Q: The target is the SusD-like N-terminal domain-containing protein from Nonlabens tegetincola.

Target sequence: MRRAYKALDRLIDLLNKIELKEWIDSKAFTASKELLIQSTDDLDKIEPINNSGQLYYRLVAYMQLAEIEHVNPILDNETLTIIKTGTDLDANQKLVRLHAQRLTAYTALADAYQTFPLEMFPGDINYAAGANYKHTVTGNKTLFYKERAQSTALALQNAYQALKGYEQTYSLPDNSDTSKKFINL

Starting minibinder: SEEYREEIKELFKENAVIIDEYFGVEDIKEVKKFFKDLDDDPTEENWEKFLKLLVKLIEKFLEKQ

A: All structures and binding outcomes here come from computation, not measurement.

Q: The binder's last residue, Q65, grazes target R58, Y62 and T115. What does Q65S do?

A: Predicted binding is unchanged, and the edit is dropped. Serine still brushes R58 and T115, so glutamine's extra reach seems to add little.

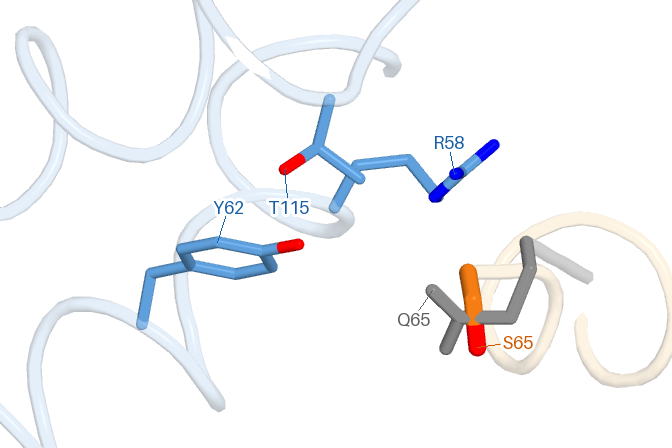
Q65S near target R58, Y62 and T115, with the old side chain gray, the new one orange and target residues blue. Throughout, dashed lines are the polar contacts of just the one model drawn; only those that persist from model to model count as bonds in the text.

Q: In binder helix 3, E59 rests against target S26 and hydrogen-bonds to the K27 backbone. What about E59L?

A: Predicted binding is improved, and this becomes the parent sequence. Leucine gives up the hydrogen bond but meets target W23 as well as S26. Nonpolar contact with the tryptophan probably outweighs the loss.

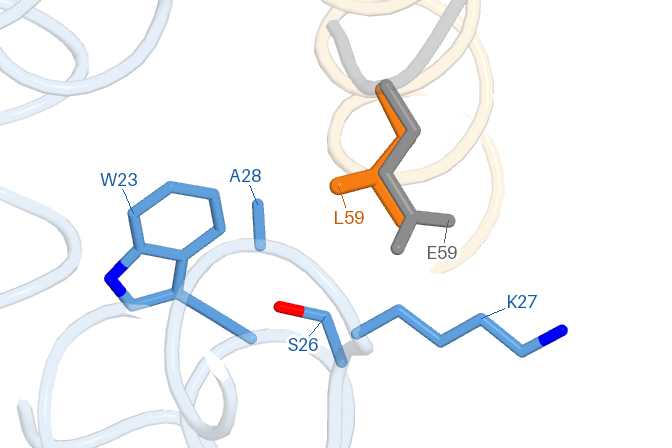
E59L with target W23, S26, K27 and A28.

Q: E7, in binder helix 1, forms a salt bridge with target R10 and leans on L14. And E7Q?

A: Predicted affinity holds steady, so E7 stays. Glutamine hydrogen-bonds to R10 and still meets L14, suggesting the charge is dispensable.

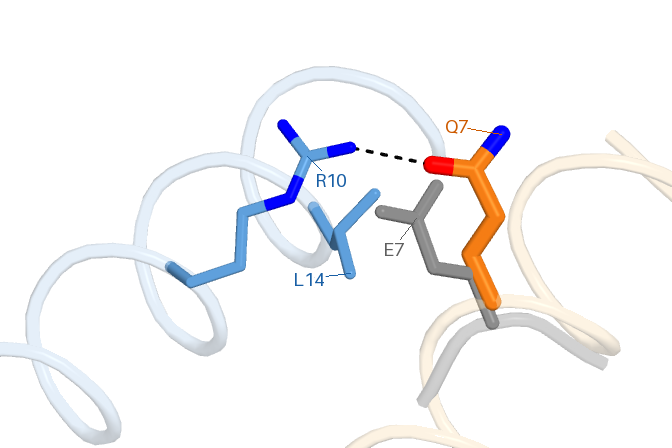
E7Q with target R10 and L14.

Q: Y22, in binder helix 1, lies against target M1, A4 and Y5. How does Y22L fare?

A: The modelled interaction gets stronger, and the edit is kept. Leucine retains target A4 and Y5 and reaches L8, while binder E21 takes up M1. A compact nonpolar side chain may fit this patch better than tyrosine.

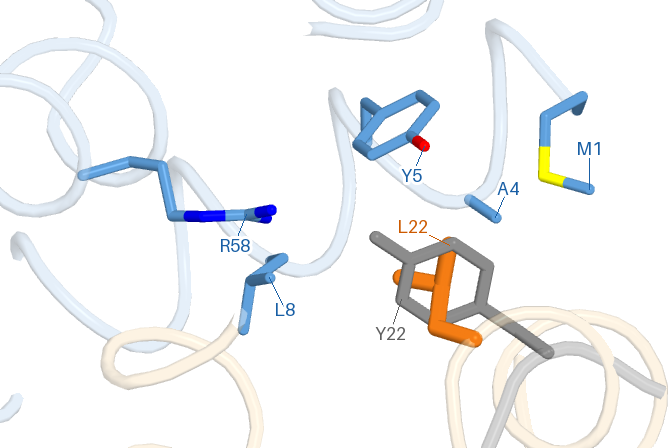
Y22L with target M1, A4, Y5, L8 and R58.

Q: Next are S1V, Y4F, E7D and K64E together. S1 grazes target I18, Y4 covers L14, K17 and I18, E7 pairs with R10, and K64 makes a backbone hydrogen bond to R58.

A: Predicted binding is weaker, and the parent sequence stands. V1 still only grazes I18, F4 loses L14, D7 loses the salt bridge and E64 loses the hydrogen bond. The losses may add up, but no single edit can be blamed.

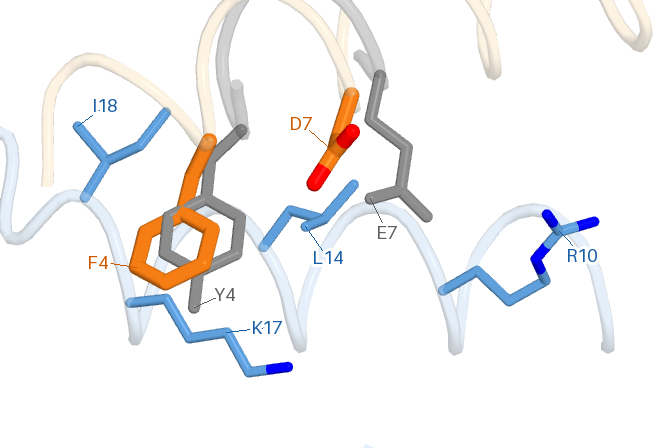
Y4F and E7D with target R10, L14, K17 and I18.

Q: E14, in binder helix 1, has no lasting contact with the target. What does E14D do?

A: It leaves predicted binding unchanged and is set aside. Aspartate makes no lasting contact either, which likely explains why.

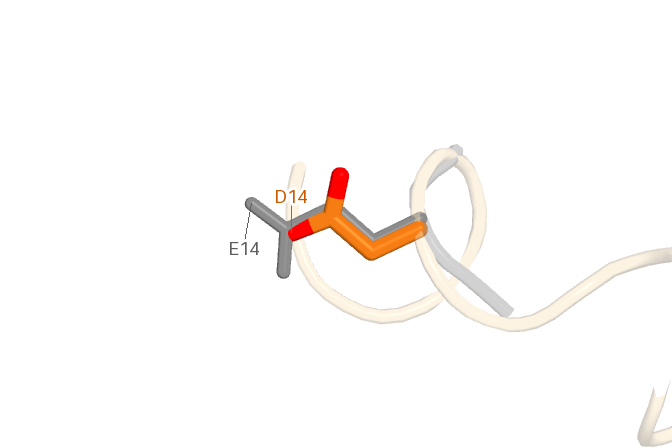
E14D, with no target residue close enough to draw.

Q: What about Y4L in helix 1, where tyrosine touches target L14, K17 and I18?

A: Predicted affinity is about the same, so Y4 remains. Leucine keeps K17 and I18 but loses L14, and the salt bridge from binder E7 disappears. Neither that bridge nor the aromatic ring seems essential.

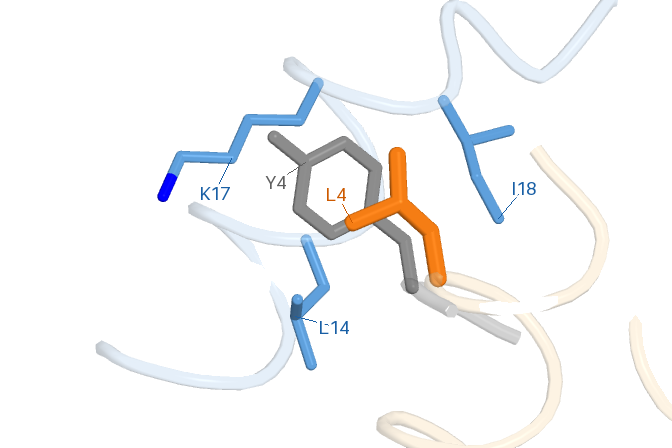
Y4L with target L14, K17 and I18.

Q: I19, in binder helix 1, only brushes target L11. What happens with I19L?

A: The variant is predicted to bind more tightly and becomes the parent sequence. Leucine merely skims target A4 and A7, which does not explain the gain. Elsewhere, binder F61 gains a backbone hydrogen bond to R58 and E21 leaves M1. Leucine favors helices more than isoleucine does, so it may subtly reseat the binder.

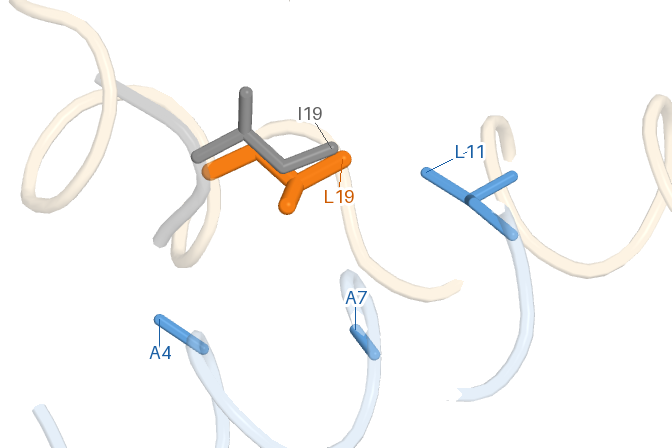
I19L with target A4, A7 and L11.

Q: Binder L59 sits against target W23 and S26. How does L59Y compare?

A: Predicted affinity falls, and leucine stays. Tyrosine lies against target K27 and A28 instead, perhaps because its ring cannot fit leucine's place beside W23.

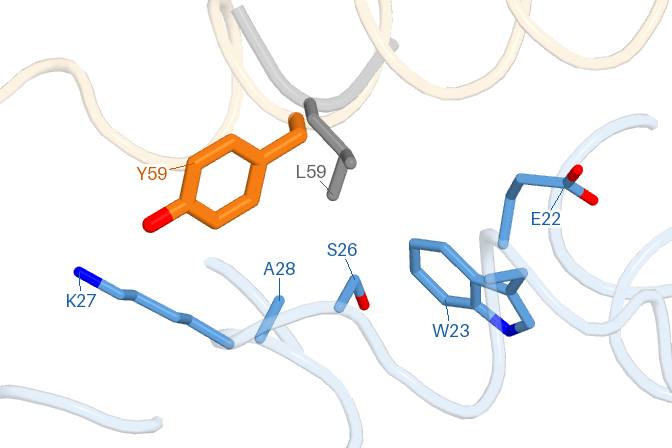
L59Y with target E22, W23, S26, K27 and A28.

Q: What does E7Q do in this parent sequence, where E7 still meets target R10 and L14?

A: Predicted binding is again unchanged, and the edit is not kept. This time glutamine holds L14 without bonding to R10, further evidence that the pairing matters little.

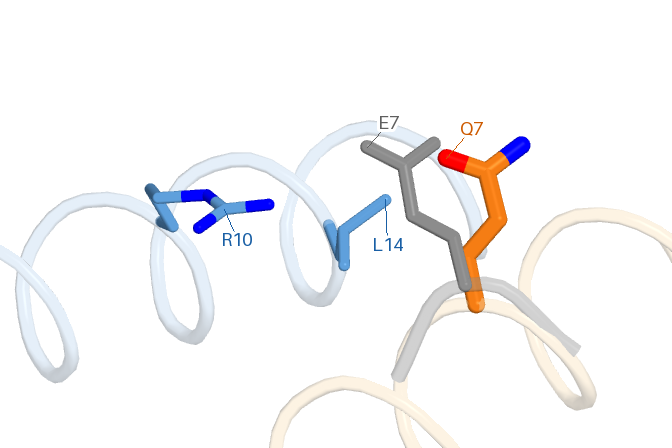
E7Q with target R10 and L14.

Q: And E7I, which puts a nonpolar side chain at those same contacts?

A: The modelled interaction is about as strong, so E7 stays. Isoleucine keeps target L14 without the salt bridge. Binder I8 gains I18, while F61 stops resting against R58. Position 7 appears tolerant.

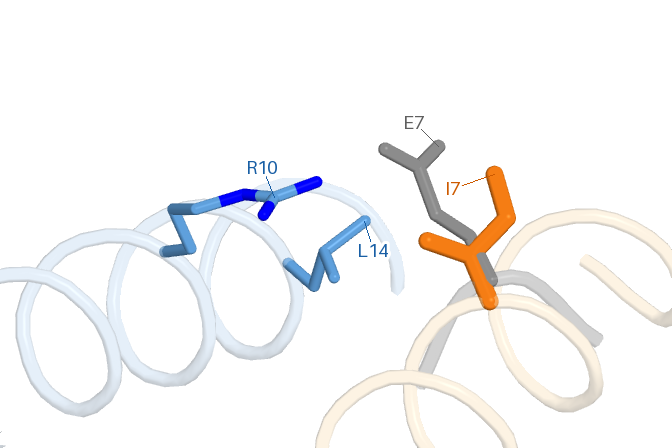
E7I with target R10 and L14.

Q: Now take L11T, F61W, L62Q and Q65S. In helix 1, binder L11 touches target R10 and L11. In helix 3, F61 meets Y5, L8 and R58, with a backbone hydrogen bond to R58, and L62 meets W23, Q54 and Y57. Q65 has no steady partner.

A: Predicted binding is stronger, and all four edits carry forward. T11 keeps the same neighbors. W61 loses the backbone bond but extends to target Q54 and M120. Q62 trades leucine's contacts for R58, bonding to it through the backbone, and S65 also hydrogen-bonds to R58. The broader ring and these bonds plausibly help, but credit belongs to the set; Q65S alone made no difference earlier.

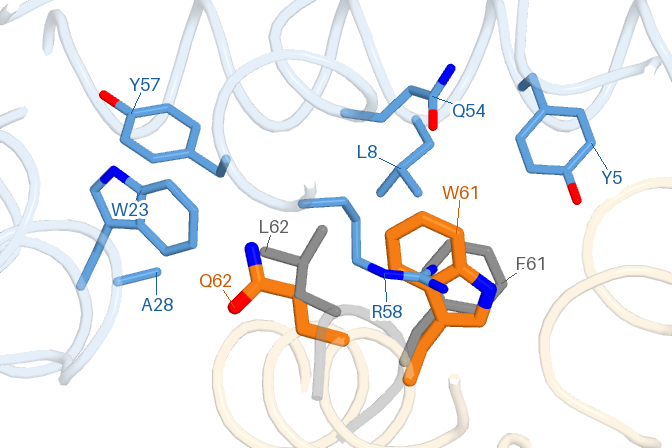
F61W and L62Q with target Y5, L8, W23, A28, Q54, Y57 and R58.

Q: What about E7D, T11D, V55L and S65E? E7 meets target R10 and L14, T11 meets R10 and L11, and S65 bonds to R58. V55, in helix 3, nestles among L15, L20, E22 and W23.

A: Predicted affinity falls sharply, and the parent sequence stands. D7 and D11 both form salt bridges with target R10 but lose L14 and L11, respectively. L55 loses L15 and L20, and E65 loses the hydrogen bond. Charge pairing probably cannot replace so much nonpolar contact, though the edits are not separated.

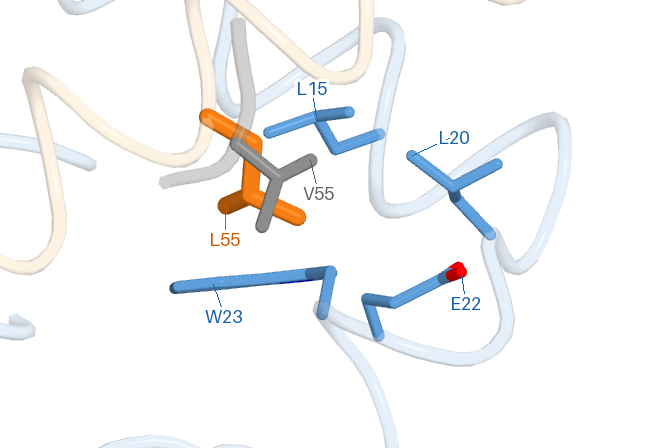
V55L with target L15, L20, E22 and W23.

Q: Next come L22I, L51F, L59P and S65P. L22 touches target A4, Y5 and L8, L51 in helix 3 touches L20, L59 touches W23 and S26, and S65 bonds to R58.

A: This variant is predicted to bind much more weakly and is discarded. I22 and F51 keep the same partners, and P65 bonds to R58 through its backbone. P59 only grazes target A28, while binder L54 and I58 lose target L11 and L8, respectively. Proline may distort helix 3, although its effect is not isolated.

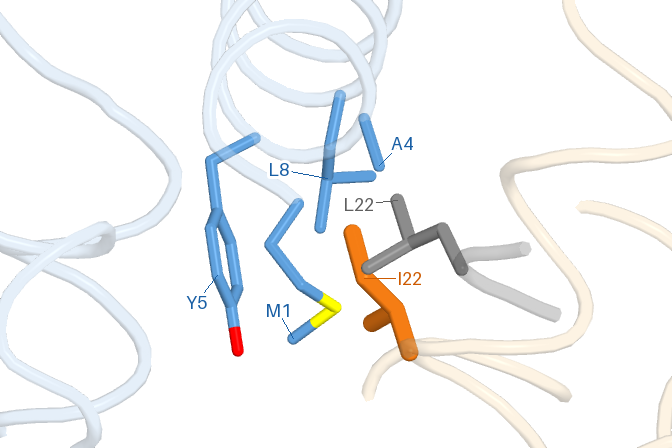
L22I with target M1, A4, Y5 and L8.

Q: How about Y4L, L22G, K49R and Q62L? Y4 touches target K17, L22 touches A4, Y5 and L8, and Q62 engages R58. K49, in helix 3, has no regular target contact.

A: Predicted binding is reduced, so none is kept. L4 adds target I18, R49 stays uninvolved, and L62 meets I12, W23, Q54 and Y57 while keeping the backbone bond. G22 just skims M1 and A4. Glycine is a likely suspect, since it removes a nonpolar side chain and destabilizes helices, but the other edits may contribute.

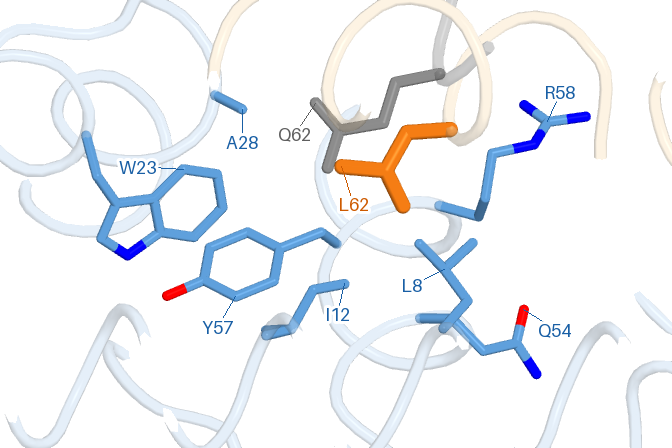
Q62L with target L8, I12, W23, A28, Q54, Y57 and R58.

Q: And E7G, L22F, K52S and L59R? E7 meets target R10 and L14, L22 meets A4, Y5 and L8, K52 in helix 3 meets E22, and L59 meets W23 and S26.

A: Predicted binding is essentially unchanged, and the parent sequence remains. G7 hardly reaches L14, while F22 keeps leucine's contacts and adds M1. S52 hydrogen-bonds to target E22, and R59 bonds to its backbone. R59 loses W23, but binder I58 picks it up. Gains and losses may cancel.

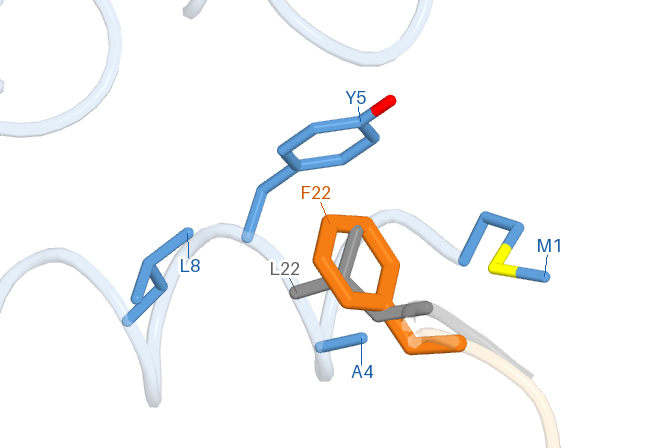
L22F with target M1, A4, Y5 and L8.

Q: Which design is best overall?

A: The one carrying L11T, I19L, Y22L, E59L, F61W, L62Q and Q65S. Its predicted binding is far stronger than the starting design's, and its interface is modelled with confidence.

Final sequence: SEEYREEIKETFKENAVILDELFGVEDIKEVKKFFKDLDDDPTEENWEKFLKLLVKLILKWQEKS

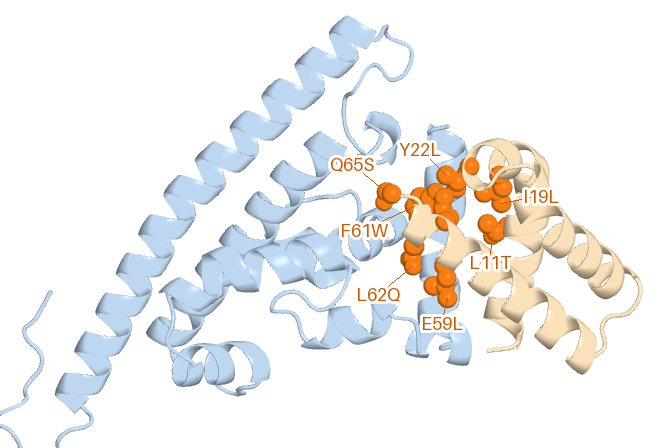
The final complex, with the target pale blue, the binder pale orange and side chains that differ from the start as orange spheres.

Q: What does this target want from a binder?

A: The predictions favor nonpolar contact from helices 1 and 3. The clearest gains come from leucine at binder position 22, against target A4, Y5 and L8, at 59, against W23 and S26, and, for less obvious reasons, at 19. The best design also places V55 among target L15, L20 and W23, with binder I8, L54 and I58 against target L14, L11 and L8, respectively. With support only as a group, the predictions favor an uncharged threonine at 11, a broad tryptophan at 61, and Q62 and S65 hydrogen-bonding to target R58.

Binder positions 4, 7 and 14 tolerate the single edits tried, and salt bridges to target R10 seem to offer little. The predictions disfavor tyrosine at 59. From combined edits only, they also caution against proline at 59, glycine at 22, aspartate at 7 or 11, and a larger side chain at 55.